Biochemist: The target is endoribonuclease YbeY from the Parcubacteria group: MRTRSVEVRNTTRTKFPRIPFESIARKILGSHYELSLVICGDARARSLNRKYRKKGYATNVLSFPLTKNDGEIFLNMRAAEREAKKYNVSLRTRLMFLFIHACLHLKGVRHGPKMELLEQKTLKQFI

The starting nanobody, numbered sequentially, is: EVQLVESGGGVVQPGGSLRLSCAASGFTIEYYATAWYRQAAGIERELIASITFEDNTNYVDSVKGRFTISRDNSENTMYLQMNSLRAEDTGLYYCARLNSLTNEPAYWGQGTLVTVSS

Folding the sequences together gives this model.
């Protein structure tokens, strides 16, 4: 019996576009990784960023490896909306990009050309 | 290695047209946002046009309706069609690949000179 790999909790009052979170997470993290995804706003993102990264701004996404096969992502809907408008991309595309980015961090991929390539190839596959 | 090579610059009369090319190598252009910047003498490079990997375009007001950014993914090349050229369009034109996370330029070409003079 296959278990669900992504638990999604939307703590905002805003509906968001349909996004294949489980398919993306399975591709990047594998079938046995258990991921908690929390959709939040600026206040929660700022609070978490201050507590865990010692930065005072409302960031777009945070990821926390909890165990070897278990992790949590906080995705700031408000930041994603602002970035989609600023960068002239759809909200769906920006949300997917940020989720992919966070999953790659949980997998241990470091920032740089390898991460950029994996982000864009994965994004292209799902849009 | 990531490379961007501009071409198509030259001398043109006011009201004339030029088409600039930006040939990309070391990456697949359709996966990235790319942009054209312009540098006039004595000032910093300014963004003039950009195209996202979804083919959405943006232009600064001074070139809207006159310039068109486009790309041919099969040739891995971005273009800037410049019509109704004016003297203030004179400068070095650079293409850039933008960072996917920050949307800031990460890689630059060498530039191609456009001179608009009578």
């Amino acid at each position: 019996m296959r278990t669900r790999s992504v638990e999604v909790r939307n703590t905002t009052r805003t509906k968001f576009p349909r996004i294949p979170f489980e398919s993306i997470a399975r591709k990047i993290l594998g079938s046995h990784y258990e991921l908690s995804l929390v959709i939040c706003g600026d206040a929660r993102a700022r609070s978490l960023n201050r507590k865990y990264r010692k930065k005072g701004y409302a960031t777009n996404v945070l990821s926390f490896p909890l165990t070897k096969n278990d992790g949590e992502i906080f995705l700031n809907m408000r930041a994603a909306e602002r970035e989609a408008k600023k960068y002239n991309v759809s909200l769906r595309t920006r949300l997917m990009f940020l989720f992919i980015h966070a999953c790659l961090h949980l997998k241990g991929v470091r920032h740089g050309p390898k991460m950029e390539l994996l982000e864009q190839k994965t994004l292209k596959q799902f849009i | 290695e990531v490379q961007l090579v501009e071409s198509g610059g030259g001398v043109v009369q006011p009201g004339g047209s030029l088409r600039l090319s930006c040939a990309a190598s070391g990456f697949t252009i359709e996966y990235y946002a790319t942009a054209w910047y312009r540098q006039a003498a004595g000032i910093e490079r300014e963004l003039i046009a950009s195209i996202t990997f979804e083919d959405n375009t943006n232009y600064v007001d001074s070139v809207k309706g006159r310039f068109t950014i486009s790309r041919d993914n099969s040739e891995n090349t971005m273009y800037l069609q410049m019509n109704s050229l004016r003297a203030e369009d004179t400068g070095l034109y650079y293409c850039a690949r933008l960072n996917s996370l920050t949307n800031e330029p990460a890689y630059w070409g060498q530039g191609t000179l456009v001179t608009v003079s009578s």

Structural biologist: All structures and effects on binding here are computed estimates, not measurements.

Biochemist: How would L101→I/N103→V change the binder's engagement with the target?

Structural biologist: In CDR3, L101 contacts target F97 and H101, with a backbone hydrogen bond to R94, while binder N103 rests against target Y87. Predicted engagement weakens. The mutant has no reliable placement, and the two effects can't be separated.

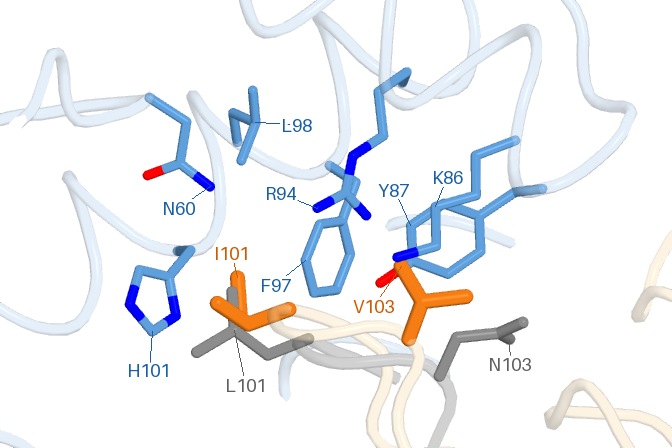
L101→I/N103→V near target Y87, R94, F97 and H101, with old side chains gray, new ones orange and target residues blue. The close-ups each come from a single predicted structure, whose polar contacts are dashed; the discussion ignores those that don't recur across predictions.

Biochemist: Is R97→Y/S100→A a help, a hindrance or neither?

Structural biologist: In CDR3, R97 forms a salt bridge with target E116, and S100 touches target F97 and hydrogen-bonds to R94 and Q120. The pair is a predicted hindrance. The binding geometry is uncertain, but losing the charge, the hydroxyl or both could matter.

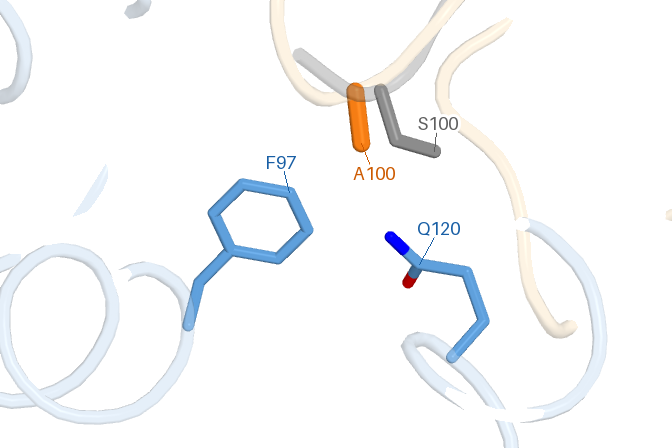
S100→A beside target F97 and Q120.

Biochemist: Does the binder attach better after Y32→H?

Structural biologist: Y32, in CDR1, leans on target Q120. The mutant is predicted to attach less well. No dependable pose emerges; perhaps a smaller, more polar ring suits this spot poorly.

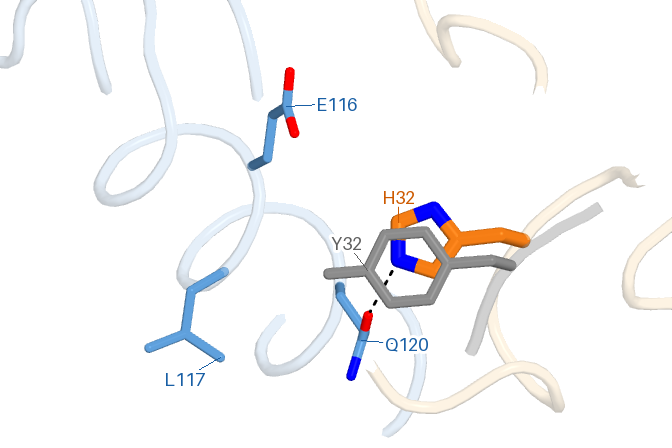
Y32→H near target E116, L117 and Q120.

Biochemist: Imagine the running best with only N58→H/L101→N. How does affinity compare?

Structural biologist: N58, in CDR2, hydrogen-bonds to target N88, and binder L101 meets the rings of target F97 and H101. Expected affinity is lower. The contacts are unresolved; losing leucine's hydrophobic surface may hurt, though either mutation could be responsible.

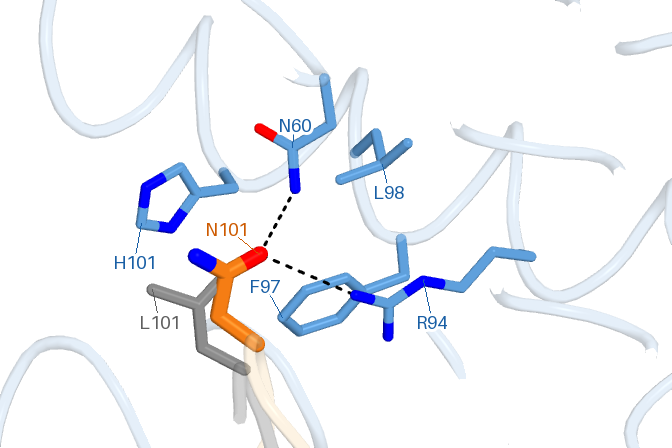
L101→N near target R94, F97 and H101.

Biochemist: What does Y31→H/N56→Y do to engagement?

Structural biologist: Y31, in CDR1, lies against target K124, and N56, in CDR2, hydrogen-bonds to the backbone of target N88. Modelled engagement weakens. Without a trustworthy pose, the contacts offer no explanation.

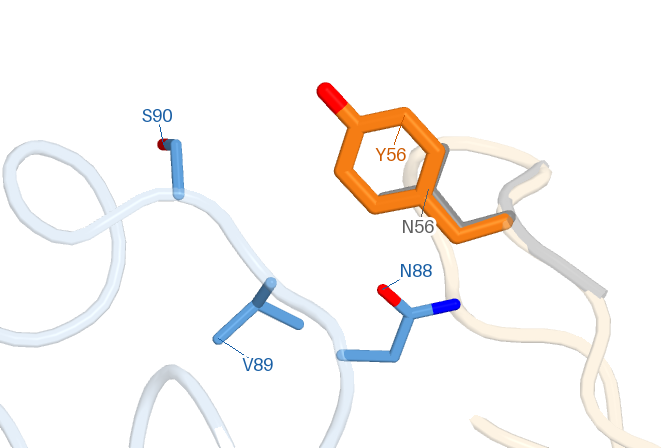
N56→Y beside target N88, V89 and S90.

Biochemist: What's your verdict on T28→P/Y32→F?

Structural biologist: In CDR1, T28 has no consistent target contact, while Y32 touches target Q120. The pair is a large predicted help and becomes the running best. F32 spreads across target E116, L117 and Q120, and P28 grazes L117. Binder Y31 gains a backbone hydrogen bond to Q120, though binder T57 loses its bond to target N88. Shedding the hydroxyl may improve packing, and proline may steady the loop, but neither mutation is tested alone.

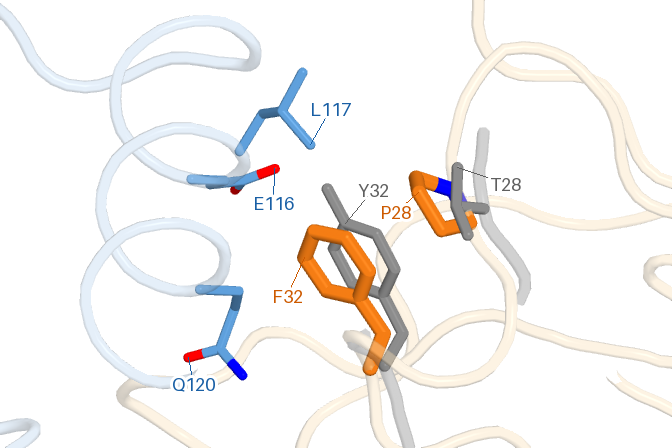
T28→P/Y32→F with target E116, L117 and Q120.

Biochemist: With that pair carried forward, does E54→S improve attachment?

Structural biologist: E54, in CDR2, touches target V89 and hydrogen-bonds to S90 and T93. Predicted attachment is far poorer. The mutant can't be placed reliably; serine is probably too short to maintain that network.

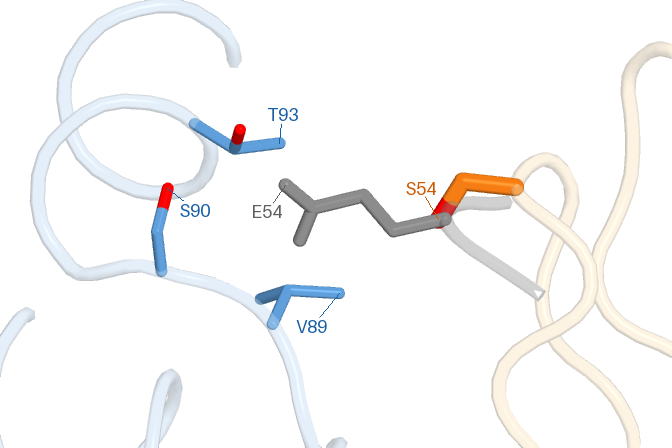
E54→S near target V89, S90 and T93.

Biochemist: How would affinity compare with A106→K?

Structural biologist: A106, in CDR3, makes no lasting target contact. Computed affinity is lower. Lysine forms a salt bridge with target E116, but packing elsewhere on target N88, Q120 and K124 is lost, which may outweigh it.

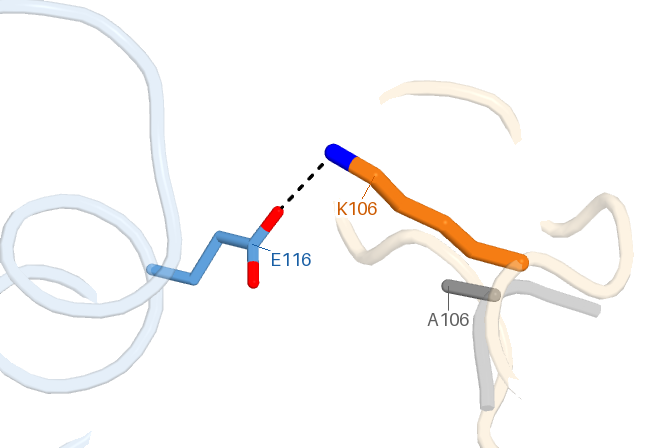
A106→K beside target E116.

Biochemist: How would F53→W affect engagement?

Structural biologist: F53, in CDR2, sits against target L123, K124 and I127. Predicted engagement weakens greatly. Tryptophan keeps those partners and adds T93, but binder Y31 loses its backbone bond, and binder T52 and E54 lose some packing. The larger ring may push its neighbours out of position.

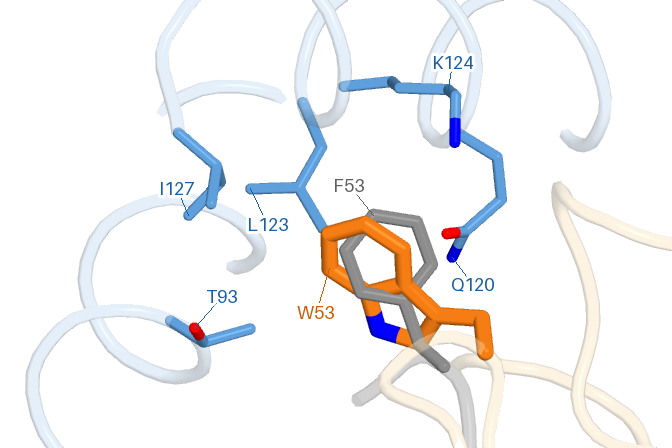
F53→W among target T93, L123, K124 and I127.

Biochemist: Does Y31→F help or hinder?

Structural biologist: Y31 now lies along target L117, Q120, K121 and K124. The mutation is a predicted hindrance. Phenylalanine keeps all those contacts, while binder E54 slips off target V89. The hydroxyl seems useful, but the contacts don't show why.

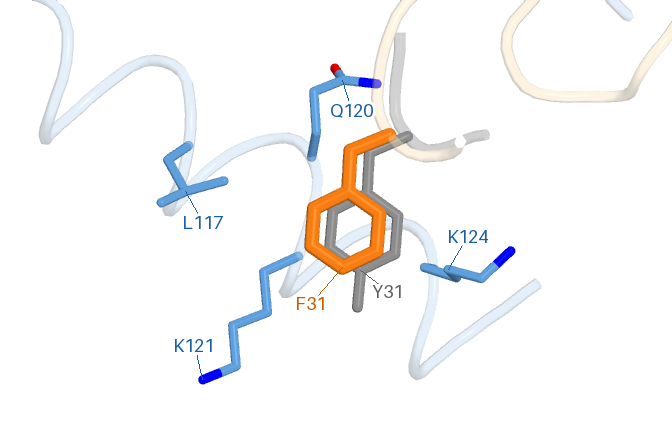
Y31→F against target L117, Q120, K121 and K124.

Biochemist: Does the binder hold on better with F32→R?

Structural biologist: F32 covers target E116, L117 and Q120. The mutant is expected to attach far less well. Its pose is uncertain. Despite the nearby glutamate, this patch seems to prefer a nonpolar ring to a flexible, charged chain.

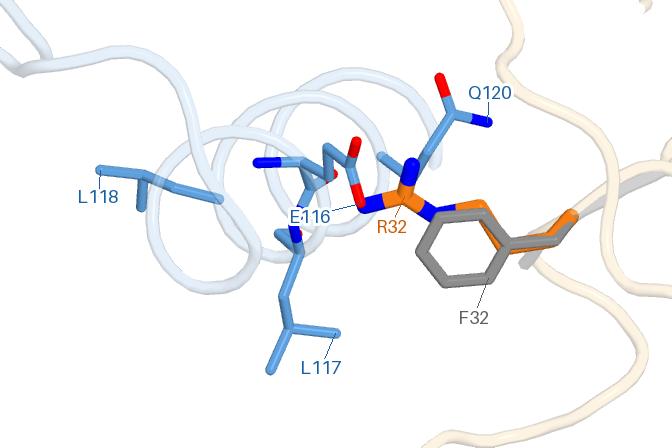
F32→R, laid onto the earlier design's pose, near target E116, L117 and Q120.

Biochemist: Suppose only N103→V differs from the running best. What happens to affinity?

Structural biologist: N103 rests on target Y87. Predicted affinity is comparable, so asparagine stays. Valine touches target K86 as well as Y87, but some CDR2 contacts disappear, perhaps cancelling the gain. This hints that L101→I drives the earlier pair's decline, although the background differs.

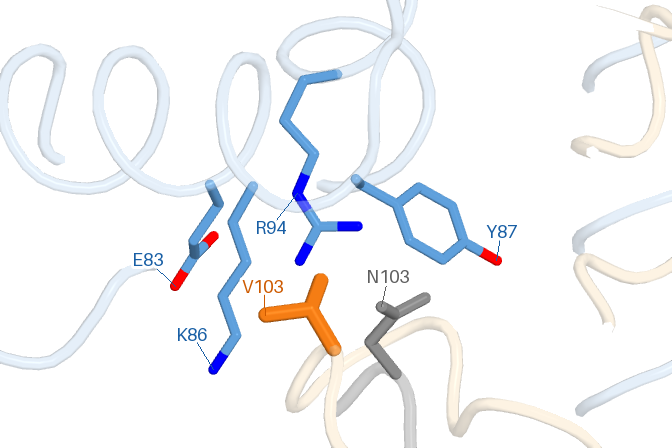
N103→V near target K86 and Y87.

Biochemist: And how would N103→K change engagement?

Structural biologist: It replaces the same asparagine against target Y87. Modelled engagement weakens sharply. No convincing pose emerges, so repulsion from nearby target R94 is only a possibility.

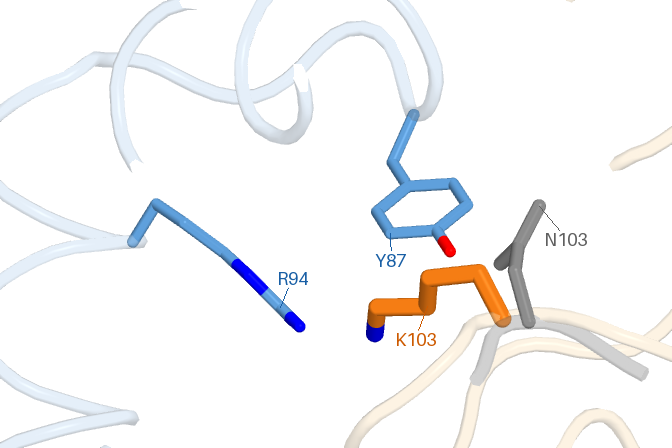
N103→K near target Y87 and R94.

Biochemist: What's the verdict on S100→P?

Structural biologist: S100 touches target F97 and hydrogen-bonds to Q120 and, through its backbone, R94. This is a predicted help, and it joins the running best. Proline keeps the R94 bond and packs against F97, E116 and Q120. Extra packing and a stiffer loop plausibly repay the lost bond to Q120.

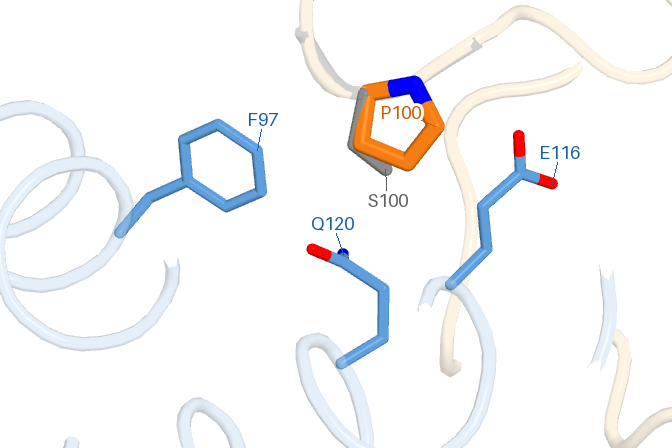
S100→P against target F97, E116 and Q120.

Biochemist: Is attachment better after T102→S?

Structural biologist: T102, in CDR3, hydrogen-bonds through its backbone to target Y87. Predicted attachment is about as before, and threonine stays. Serine preserves the bond, which presumably doesn't need threonine's methyl group.

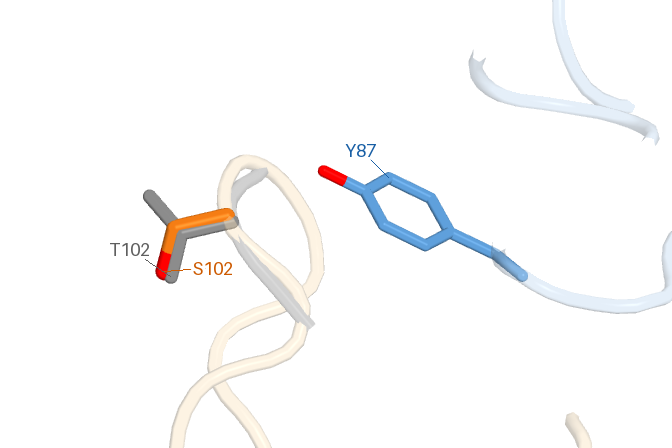
T102→S beside target Y87.

Biochemist: Imagine Y31→D/T102→K. How does its affinity compare?

Structural biologist: Y31 spans target L117, Q120, K121 and K124, while T102 bonds to target Y87. Computed affinity is far lower. Both backbone bonds survive, and aspartate forms a salt bridge with K124, but the ring's packing vanishes and binder F53 leaves target K124 and I127. Lost packing is a plausible cause, though the new lysine may contribute.

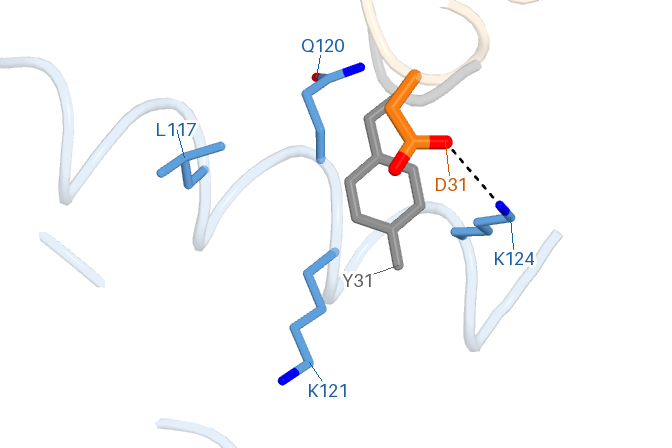
Y31→D near target L117, Q120, K121 and K124.

Biochemist: What would L101→F do to engagement?

Structural biologist: L101 contacts target F97 and H101, with its backbone bonded to R94. Predicted engagement is essentially unchanged, so leucine stays. Phenylalanine keeps these contacts and also reaches target N60 and L98. There seems to be room for a larger hydrophobic group, but no reward.

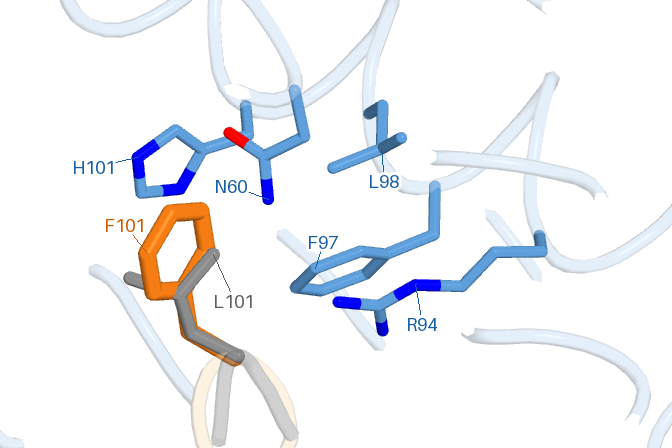
L101→F among target N60, R94, F97, L98 and H101.

Biochemist: Is F53→I a help, a hindrance or neither?

Structural biologist: F53 lies on target L123, K124 and I127. The mutation is a predicted help and is kept. Isoleucine retains those partners and adds a backbone hydrogen bond to K124. Binder E54 reaches target I127 and binder T57 regains its bond to target N88, though binder Y31 and L101 lose some packing. A compact side chain may let CDR2 settle closer, consistent with tryptophan's poor showing.

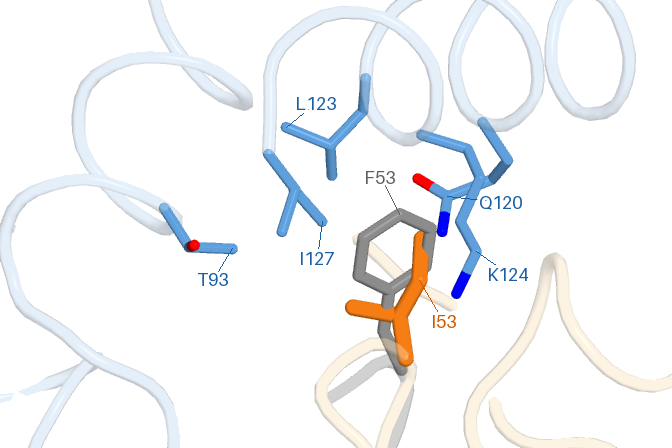
F53→I against target L123, K124 and I127.

Biochemist: Which design is best overall?

Structural biologist: The one carrying T28→P/Y32→F/F53→I/S100→P, with a confidently modelled interface and far better predicted binding than the start: EVQLVESGGGVVQPGGSLRLSCAASGFPIEYFATAWYRQAAGIERELIASITIEDNTNYVDSVKGRFTISRDNSENTMYLQMNSLRAEDTGLYYCARLNPLTNEPAYWGQGTLVTVSS

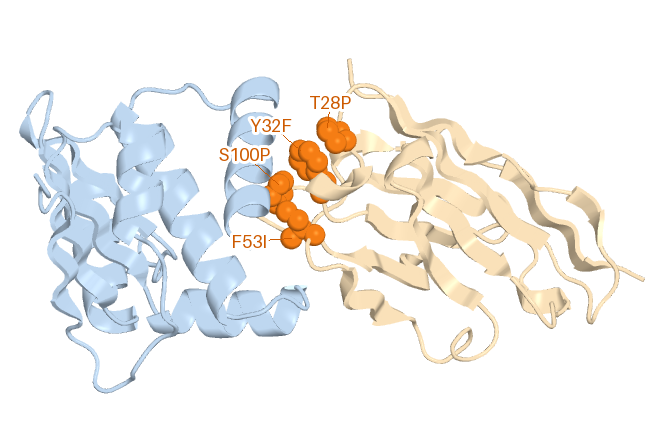
The final complex, with the target pale blue, the binder pale orange and side chains that differ from the start as orange spheres.

Biochemist: So what does this target want from a binder?

Structural biologist: The predictions favor well-fitted packing on its helical surface. In CDR1, that means tyrosine at 31 and phenylalanine at 32, accompanied by proline at 28, facing the target stretch from E116 to K124. In CDR2, they favor a compact hydrophobic residue at 53 against target L123 and I127, and glutamate at 54 to hydrogen-bond with target S90 and T93.

In CDR3, they favor proline at 100 and leucine or phenylalanine at 101 against target F97, with binder R97 still paired with target E116. Binder position 102 tolerates serine, and 103 tolerates valine. The predictions argue against extra bulk at 53, shortening 54 to serine, histidine or arginine at 32, and lysine at 103 or 106. A new salt bridge appears to be a poor trade for established packing here.